The target is the 50S ribosomal protein L7ae from Vibrionales.

Target sequence: MTPLTFNFDTFDHHAHITSINSVPTQATQFWKRISELSHQNQWILFTAQCPRPSMKQLTRFNTCSSKVIHMKASSYQSEFEIAIKAIQSGNASAVVVSSNIDEFGQRQLNILAKKHQCEVFFTEHSSQVLH

Starting minibinder: MSIKEIFYIFFDLAIKIYDKIKKSKDDDDDEIKFKEIIEFVVEKFKKKIKKNKIKDQKKAIKKFKKKLKFFLENIEDTYIQ

A model of the two together, with the target as the first chain:
């Protein structure tokens, strides 16, 4: 399975996107699904390596923002190990992970998420966080 | 009330307490004492599962405490208004 990655921050700069209203972007599809999941009694977890969602993005898609948590970096566990624990917690309906995880790891996370009735999303590492 | 709903309610309480404590600190010098939050919330969780006659209460308490500790120790930002 080929990994799917996207940068959810690009939606806020919508002025340069073509206005083909019948073809939603990956970012739009991502946020619509996150919004749906946010209305369950479970959390939406973003790993430390993910860009931080803005309140504007959450509000635009009617996301229940109180369900959203951006996690801290660990000095002793990899993003992959943290993602595994987040999925296994059973308290998350979504775990958003960076594209730093290789294709094999992404496949393993998808399999694990299905076992825990959790959805895993892979996003590009935000270059803005590094600046 | 189901165990899943009770888990959610008390996770939500703990995260809101954490958020209030974090927002009340002007800088990050003061360490947040997760043990105190966990003990407070676990005590309320115990009373709720007893009232709702949840099965396997010792197992539920252990699972709740372990999962809550993981969440609190790994939060960087919340989005509570």
């Amino acid at each position: 399975m080929t990994p799917l990655t996207f940068n959810f921050d690009t939606f806020d700069h919508h002025a340069h996107i073509t206005s083909i209203n019948s073809v939603p972007t990956q970012a739009t599809q991502f946020w619509k699904r996150i919004s749906e999941l946010s209305h369950q009694n479970q959390w939406i977890l973003f790993t430390a390596q993910c860009p931080r969602p803005s309140m504007k993005q959450l509000t635009r898609f009617n996301t229940c923002s109180s369900k959203v948590i951006h996690m801290k970096a660990s000095s002793y566990q990899s993003e992959f190990e943290i993602a595994i624990k987040a999925i296994q917690s059973g308290n998350a309906s979504a775990v958003v992970v960076s594209s730093n995880i290789d294709e094999f790891g992404q496949r393993q996370l998808n399999i694990l998420a299905k076992k825990h009735q959790c959805e895993v999303f892979f996003t590009e590492h935000s270059s803005q966080v590094l600046h | 009330m189901s165990i899943k709903e009770i888990f959610y309610i008390f996770f939500d309480l703990a995260i809101k307490i954490y958020d209030k404590i974090k927002k009340s600190k002007d800088d990050d010098d003061d360490e947040i004492k997760f043990k105190e939050i966990i003990e407070f919330v676990v005590e309320k969780f115990k009373k709720k599962i007893k009232k709702n006659k949840i099965k396997d209460q010792k197992k539920a308490i252990k699972k709740f405490k372990k999962k809550l500790k993981f969440f609190l120790e790994n939060i960087e930002d919340t989005y509570i208004q």

All structures and binding outcomes here come from computation, and none from experiment.

The first candidate carries Tyr8→Gly/Asn74→Ile/Glu76→Met, and its predicted binding is sharply reduced. In the starting design, our baseline, Tyr8 on helix 1 rests against target Asn41, Trp43 and Lys67. Asn74 on helix 3 and Glu76 in the tail make backbone hydrogen bonds to target Lys72 and His70, and Glu76 also forms a salt bridge with target Arg52. Glycine removes a ring and methionine a charge, but the model cannot place this candidate reliably, so blame is hard to assign.

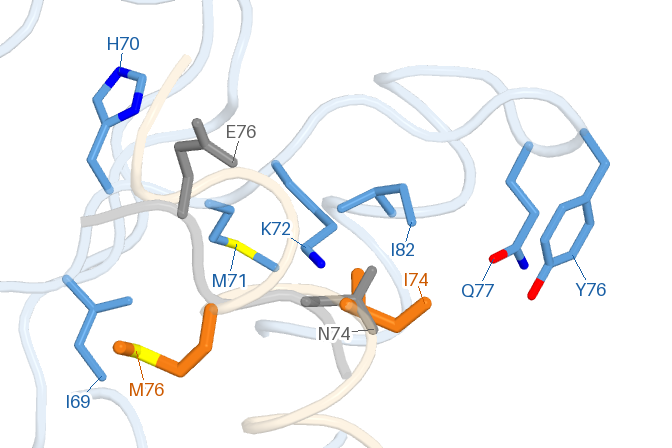
Glu76→Met and Asn74→Ile overlaid on the baseline pose near target His70, Met71 and Lys72, with old side chains gray, new ones orange and target residues blue. Throughout, dashed lines are the polar contacts of just the one model drawn; the text goes by what most predictions agree on, which may be fewer bonds.

With Phe11→Trp/Phe71→Ser/Asp77→Ile, predicted association is strongly disfavored relative to the baseline. Binder Phe11 and Phe71 both lean on target Trp43, and Phe71 also reaches Leu45 and Ile69. A small, polar serine would leave that greasy patch uncovered, while isoleucine cannot replace Asp77's salt bridge to target Arg52. Either could contribute, though no dependable pose emerges to check.

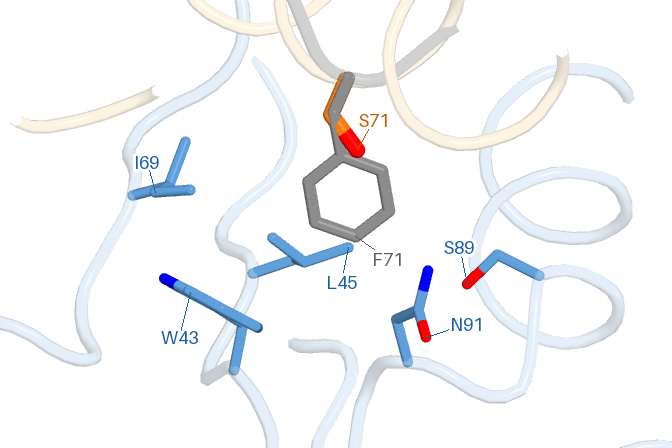
Phe71→Ser overlaid on the baseline pose, with target Trp43, Leu45 and Ile69.

In terms of predicted binding, Phe70→Tyr/Phe71→Asp/Glu76→Asp is a big step backward. Phe70 on helix 3 originally lies against target Met71, Lys85 and Ala86. This candidate gives it a hydroxyl, shortens the acid at 76 and puts a charge where Phe71 met hydrophobic side chains. Burying a carboxylate is costly, so I suspect Asp71 most, but the binder's placement is uncertain and the mutations are confounded.

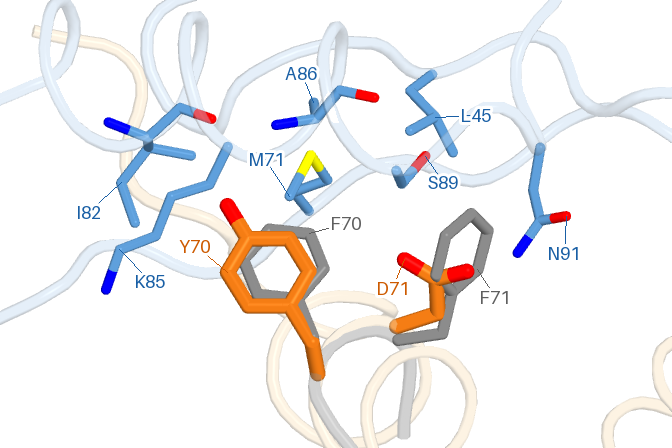
Phe71→Asp and Phe70→Tyr overlaid on the baseline pose, near target Leu45, Met71, Lys85 and Ala86.

The Lys67→Glu/Tyr79→His/Ile80→Thr candidate is modelled as a much weaker binder. On helix 3, Glu67 still touches target Ser89 and trades the lysine's hydrogen bond to that residue's backbone for one to Asn91. The tail changes more. Tyr79 had nestled among target Pro53, Met55, Leu58, Ser65 and Val68, hydrogen bonding to the Pro53 backbone, and Ile80 had touched Ser66. Neither replacement keeps a stable contact, and binder Phe71 loses target Ile69. Despite a new hydrogen bond from Glu76 to target His70, the tail seems to have lost its anchor.

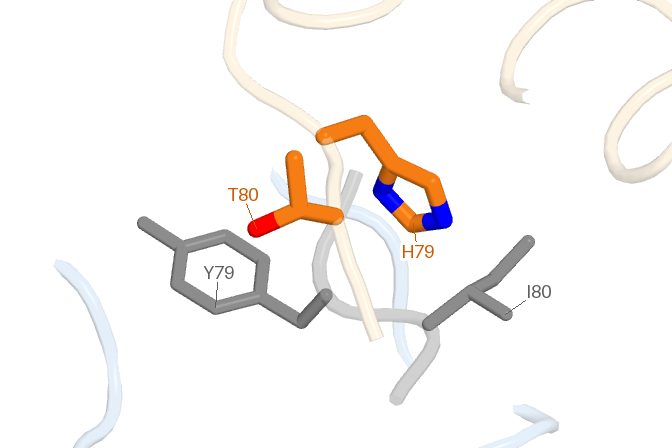
Tyr79→His and Ile80→Thr, with the old binder overlaid on the new pose and no target residue near enough to draw.

Modelling suggests that with Phe11→Tyr/Glu76→Tyr/Thr78→Val the binder loses much of its affinity. Tyr11 adds a polar group where phenylalanine met target Trp43 and Asn91, Tyr76 gives up the salt bridge to Arg52, and Val78 replaces a tail residue that only grazed Val68. With no trustworthy pose, the cause stays open.

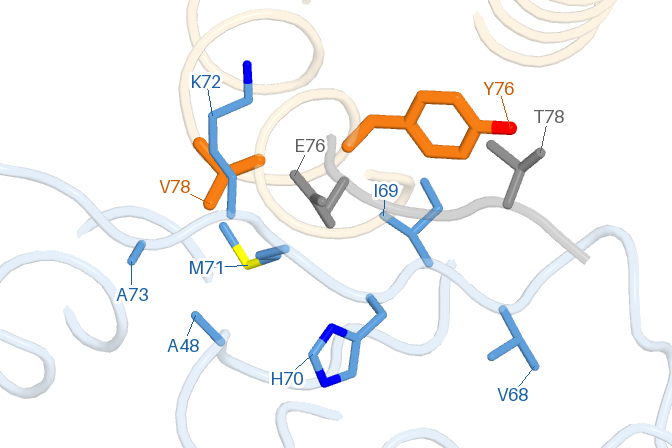
Glu76→Tyr and Thr78→Val overlaid on the baseline pose, along target Val68 to Ala73.

Bearing Asn74→Phe alone, the binder is predicted to bind far less strongly, and no convincing complex forms. Asn74's hydrogen bond to target Lys72 runs backbone to backbone, so phenylalanine could in principle keep it. My inference is that the side chain matters for fit or local shape where helix 3 gives way to the tail.

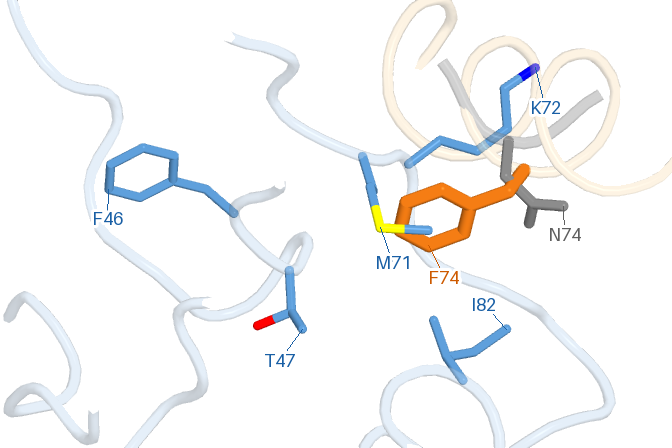
Asn74→Phe overlaid on the baseline pose, near target Met71, Lys72 and Ile82.

Predicted binding after Phe11→Ala is reduced. The phenylalanine pressed against target Trp43 and Asn91, whereas alanine only brushes Trp43. As this mutation comes alone, it is good evidence that helix 1 benefits from a side chain large enough to cover the tryptophan here.

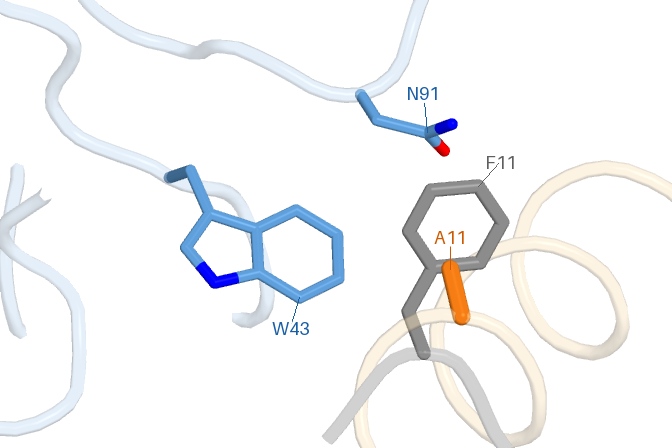
Phe11→Ala beside target Trp43 and Asn91.

For Ile15→Phe/Asn74→Thr/Tyr79→Gln, computed association is heavily disfavored, with no reliable pose. The candidate enlarges a helix 1 residue that sits against target Trp43, alters the sensitive position 74, and removes the Tyr79 ring from its largely hydrophobic pocket. Any of these could hurt, and the baseline remains the starting design.

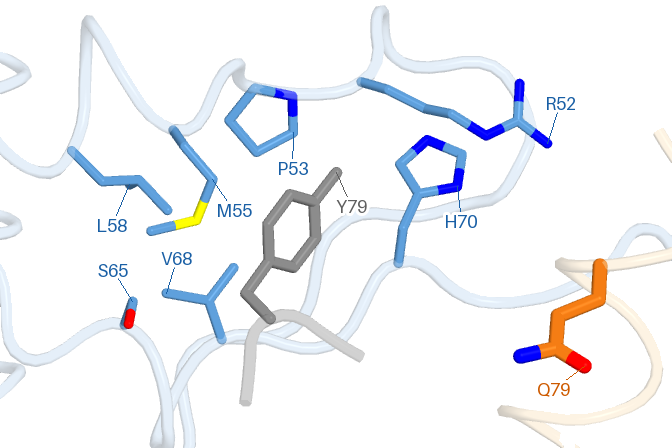
Tyr79→Gln overlaid on the baseline pose, among target Pro53, Met55, Leu58, Ser65 and Val68.

Ile15→Val is a predicted improvement over the baseline. Valine is one carbon smaller and still contacts target Trp43. Nearby, binder Tyr8 picks up target Gln42, while binder Asp12 eases away from Trp43. Perhaps the smaller residue lets helix 1 settle more comfortably, although the contacts do not fully explain the gain. Val15 is carried forward in the new baseline.

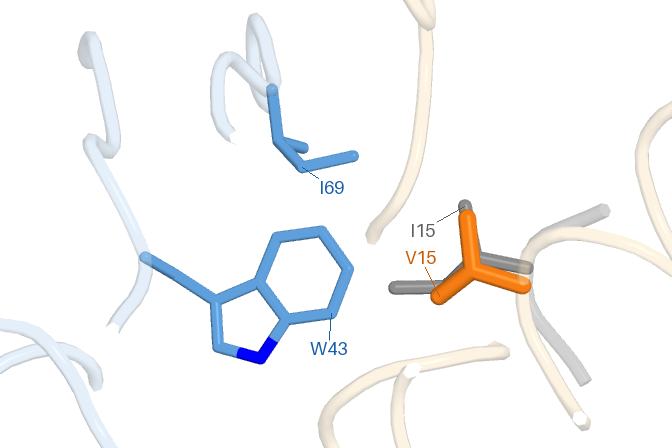
Ile15→Val with target Trp43 and Ile69.

The Tyr8→Phe candidate, modelled with the target, comes out as a weaker binder. Phenylalanine touches the same target residues as tyrosine did: Asn41, Gln42, Trp43 and Lys67. The hydroxyl may suit these mostly polar surroundings, but no lost contact accounts for the drop. The baseline keeps Tyr8.

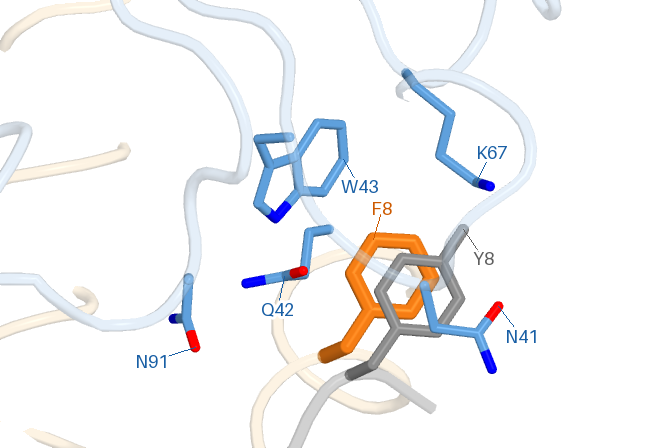
Tyr8→Phe among target Asn41, Gln42, Trp43 and Lys67.

With Phe71→Ile, the model has the binder losing affinity. The ring spanned target Trp43, Leu45 and Ile69, but isoleucine reaches only Leu45, and an added contact between binder Phe70 and target Ala86 does not compensate. Being hydrophobic is apparently not enough here, and the patch seems to need the breadth of a ring.

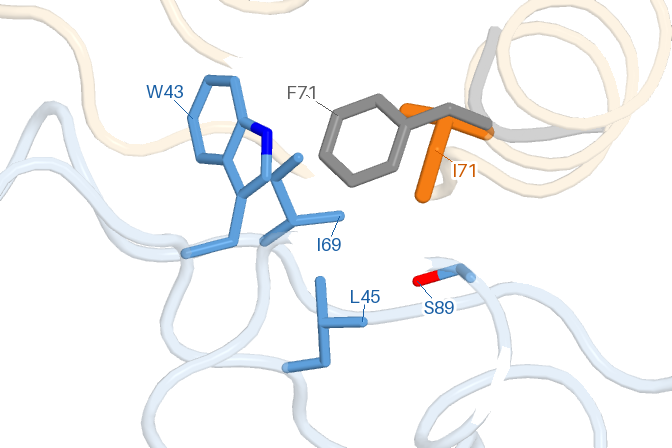
Phe71→Ile facing target Trp43, Leu45 and Ile69.

Carrying Tyr8→Phe/Glu76→Gln/Asp77→Tyr, the binder is predicted to bind more strongly. Both salt bridges to target Arg52 disappear, yet positions 76 and 77 keep their backbone hydrogen bonds to His70. Gln76 still lies against target Met71 and Lys72, Tyr77 now packs against Arg52 and His70, and binder Tyr79 gains a hydrogen bond to Arg52. An aromatic face is a good partner for arginine, and it may be worth more than exposed salt bridges that compete with water.

Phe8 keeps the contacts tyrosine had. Since it was unfavorable alone on this same baseline, the gain probably comes from the tail, though Gln76 and Tyr77 cannot be separated. All three mutations join Val15 in the new baseline.

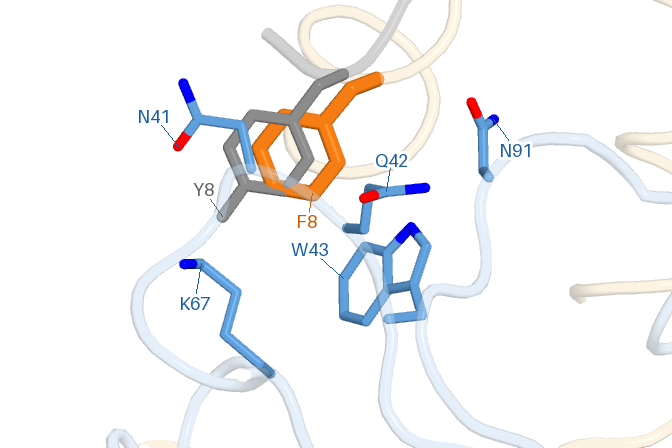
Tyr8→Phe with target Asn41, Gln42, Trp43, Lys67 and Asn91.

After Phe45→Ile/Asn74→Phe/Thr78→Ser, predicted binding falls steeply and the pose becomes uncertain. Binder Phe45 on helix 2 has no lasting target contact, so any effect there would presumably act through the fold. Serine removes a methyl group from Thr78, which by now rests on target Ile69. Phe74 was very damaging alone earlier and may be explanation enough.

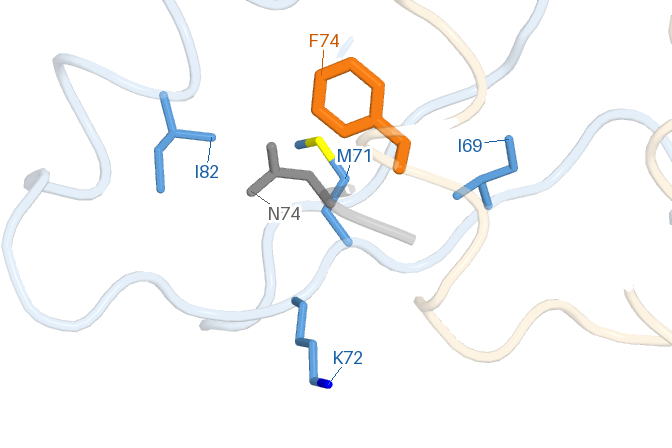
Asn74→Phe near target Ile69, Met71, Lys72 and Ile82.

With Phe11→Met/Asp12→Glu/Tyr77→Phe, modelled association is far less favorable than for the baseline. Met11 still contacts target Trp43, and the longer Glu12 now packs there too. Phe77 keeps target Arg52 and the backbone bond to His70 but no longer packs against the histidine. Binder Thr78 also loses target Ile69, and Tyr79 loses its hydrogen bond to Arg52. Tyr77's hydroxyl may help seat the tail, although the helix 1 mutations could share the blame.

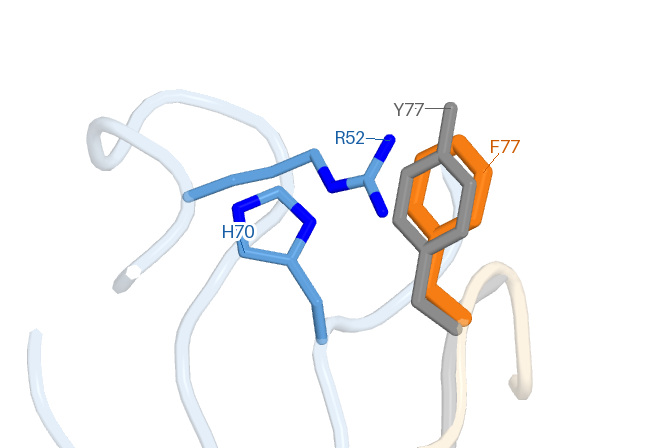
Tyr77→Phe beside target Arg52 and His70.

Asn74→Phe, on its own in the current baseline, is a large step backward in predicted binding. Where asparagine supported the backbone bond to target Lys72, phenylalanine again leaves the binder without a credible placement. The same result in two backgrounds suggests that this junction has a real problem with the ring.

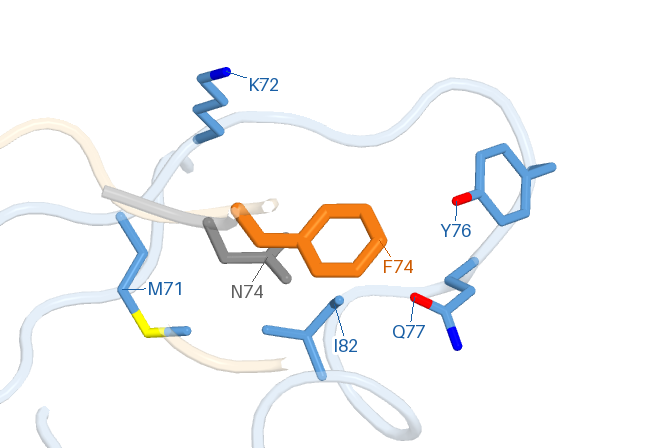
Asn74→Phe overlaid on the baseline pose, near target Met71, Lys72 and Ile82.

The Phe7→Trp/Phe70→Pro/Tyr77→Phe candidate looks like a far weaker binder in the model, with no settled pose. Tryptophan enlarges a helix 1 residue that only skimmed target Asn91, and Phe77 again drops the hydroxyl. Proline removes the ring that lay on target Met71 and Lys85 and probably distorts helix 3, which makes it a strong but unproven suspect.

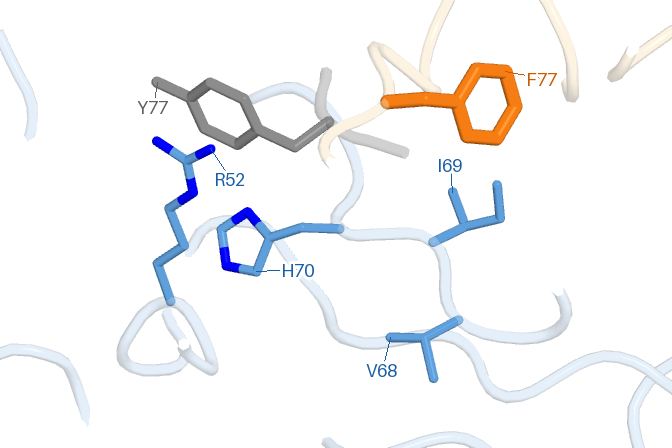
Tyr77→Phe overlaid on the baseline pose, with target Arg52, Val68, Ile69 and His70.

The best design overall is therefore Tyr8→Phe/Ile15→Val/Glu76→Gln/Asp77→Tyr, which has a confidently modelled interface and far better predicted binding than the start.

Final sequence: MSIKEIFFIFFDLAVKIYDKIKKSKDDDDDEIKFKEIIEFVVEKFKKKIKKNKIKDQKKAIKKFKKKLKFFLENIQYTYIQ

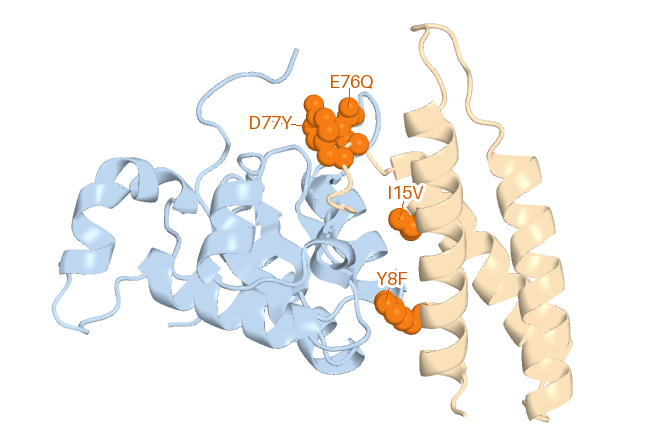
The whole final complex, with the target pale blue, the binder pale orange and side chains that differ from the start as orange spheres.

For this target, the predictions favor broad hydrophobic cover over its Trp43, Leu45 and Ile69. That means phenylalanine at binder positions 11 and 71, with valine preferred to isoleucine at 15. Position 8 holds a ring beside the same tryptophan, though phenylalanine is no demonstrated gain over tyrosine, and Phe70 covers target Met71 and Lys85.

They also favor a tail whose backbone pairs with target His70 and Lys72. Keep Asn74 at its entrance, neutral Gln76 together with Tyr77 against target Arg52 and His70, and Tyr79 in the pocket formed by target Pro53, Met55, Leu58 and Val68. Salt bridges to Arg52 appear dispensable. The clearest things to avoid are phenylalanine at 74 and shrinking 11 or 71 to alanine or isoleucine, respectively. Polar residues at 71, proline at 70 and replacements for Tyr77 or Tyr79 also look risky, though they appear only alongside other mutations.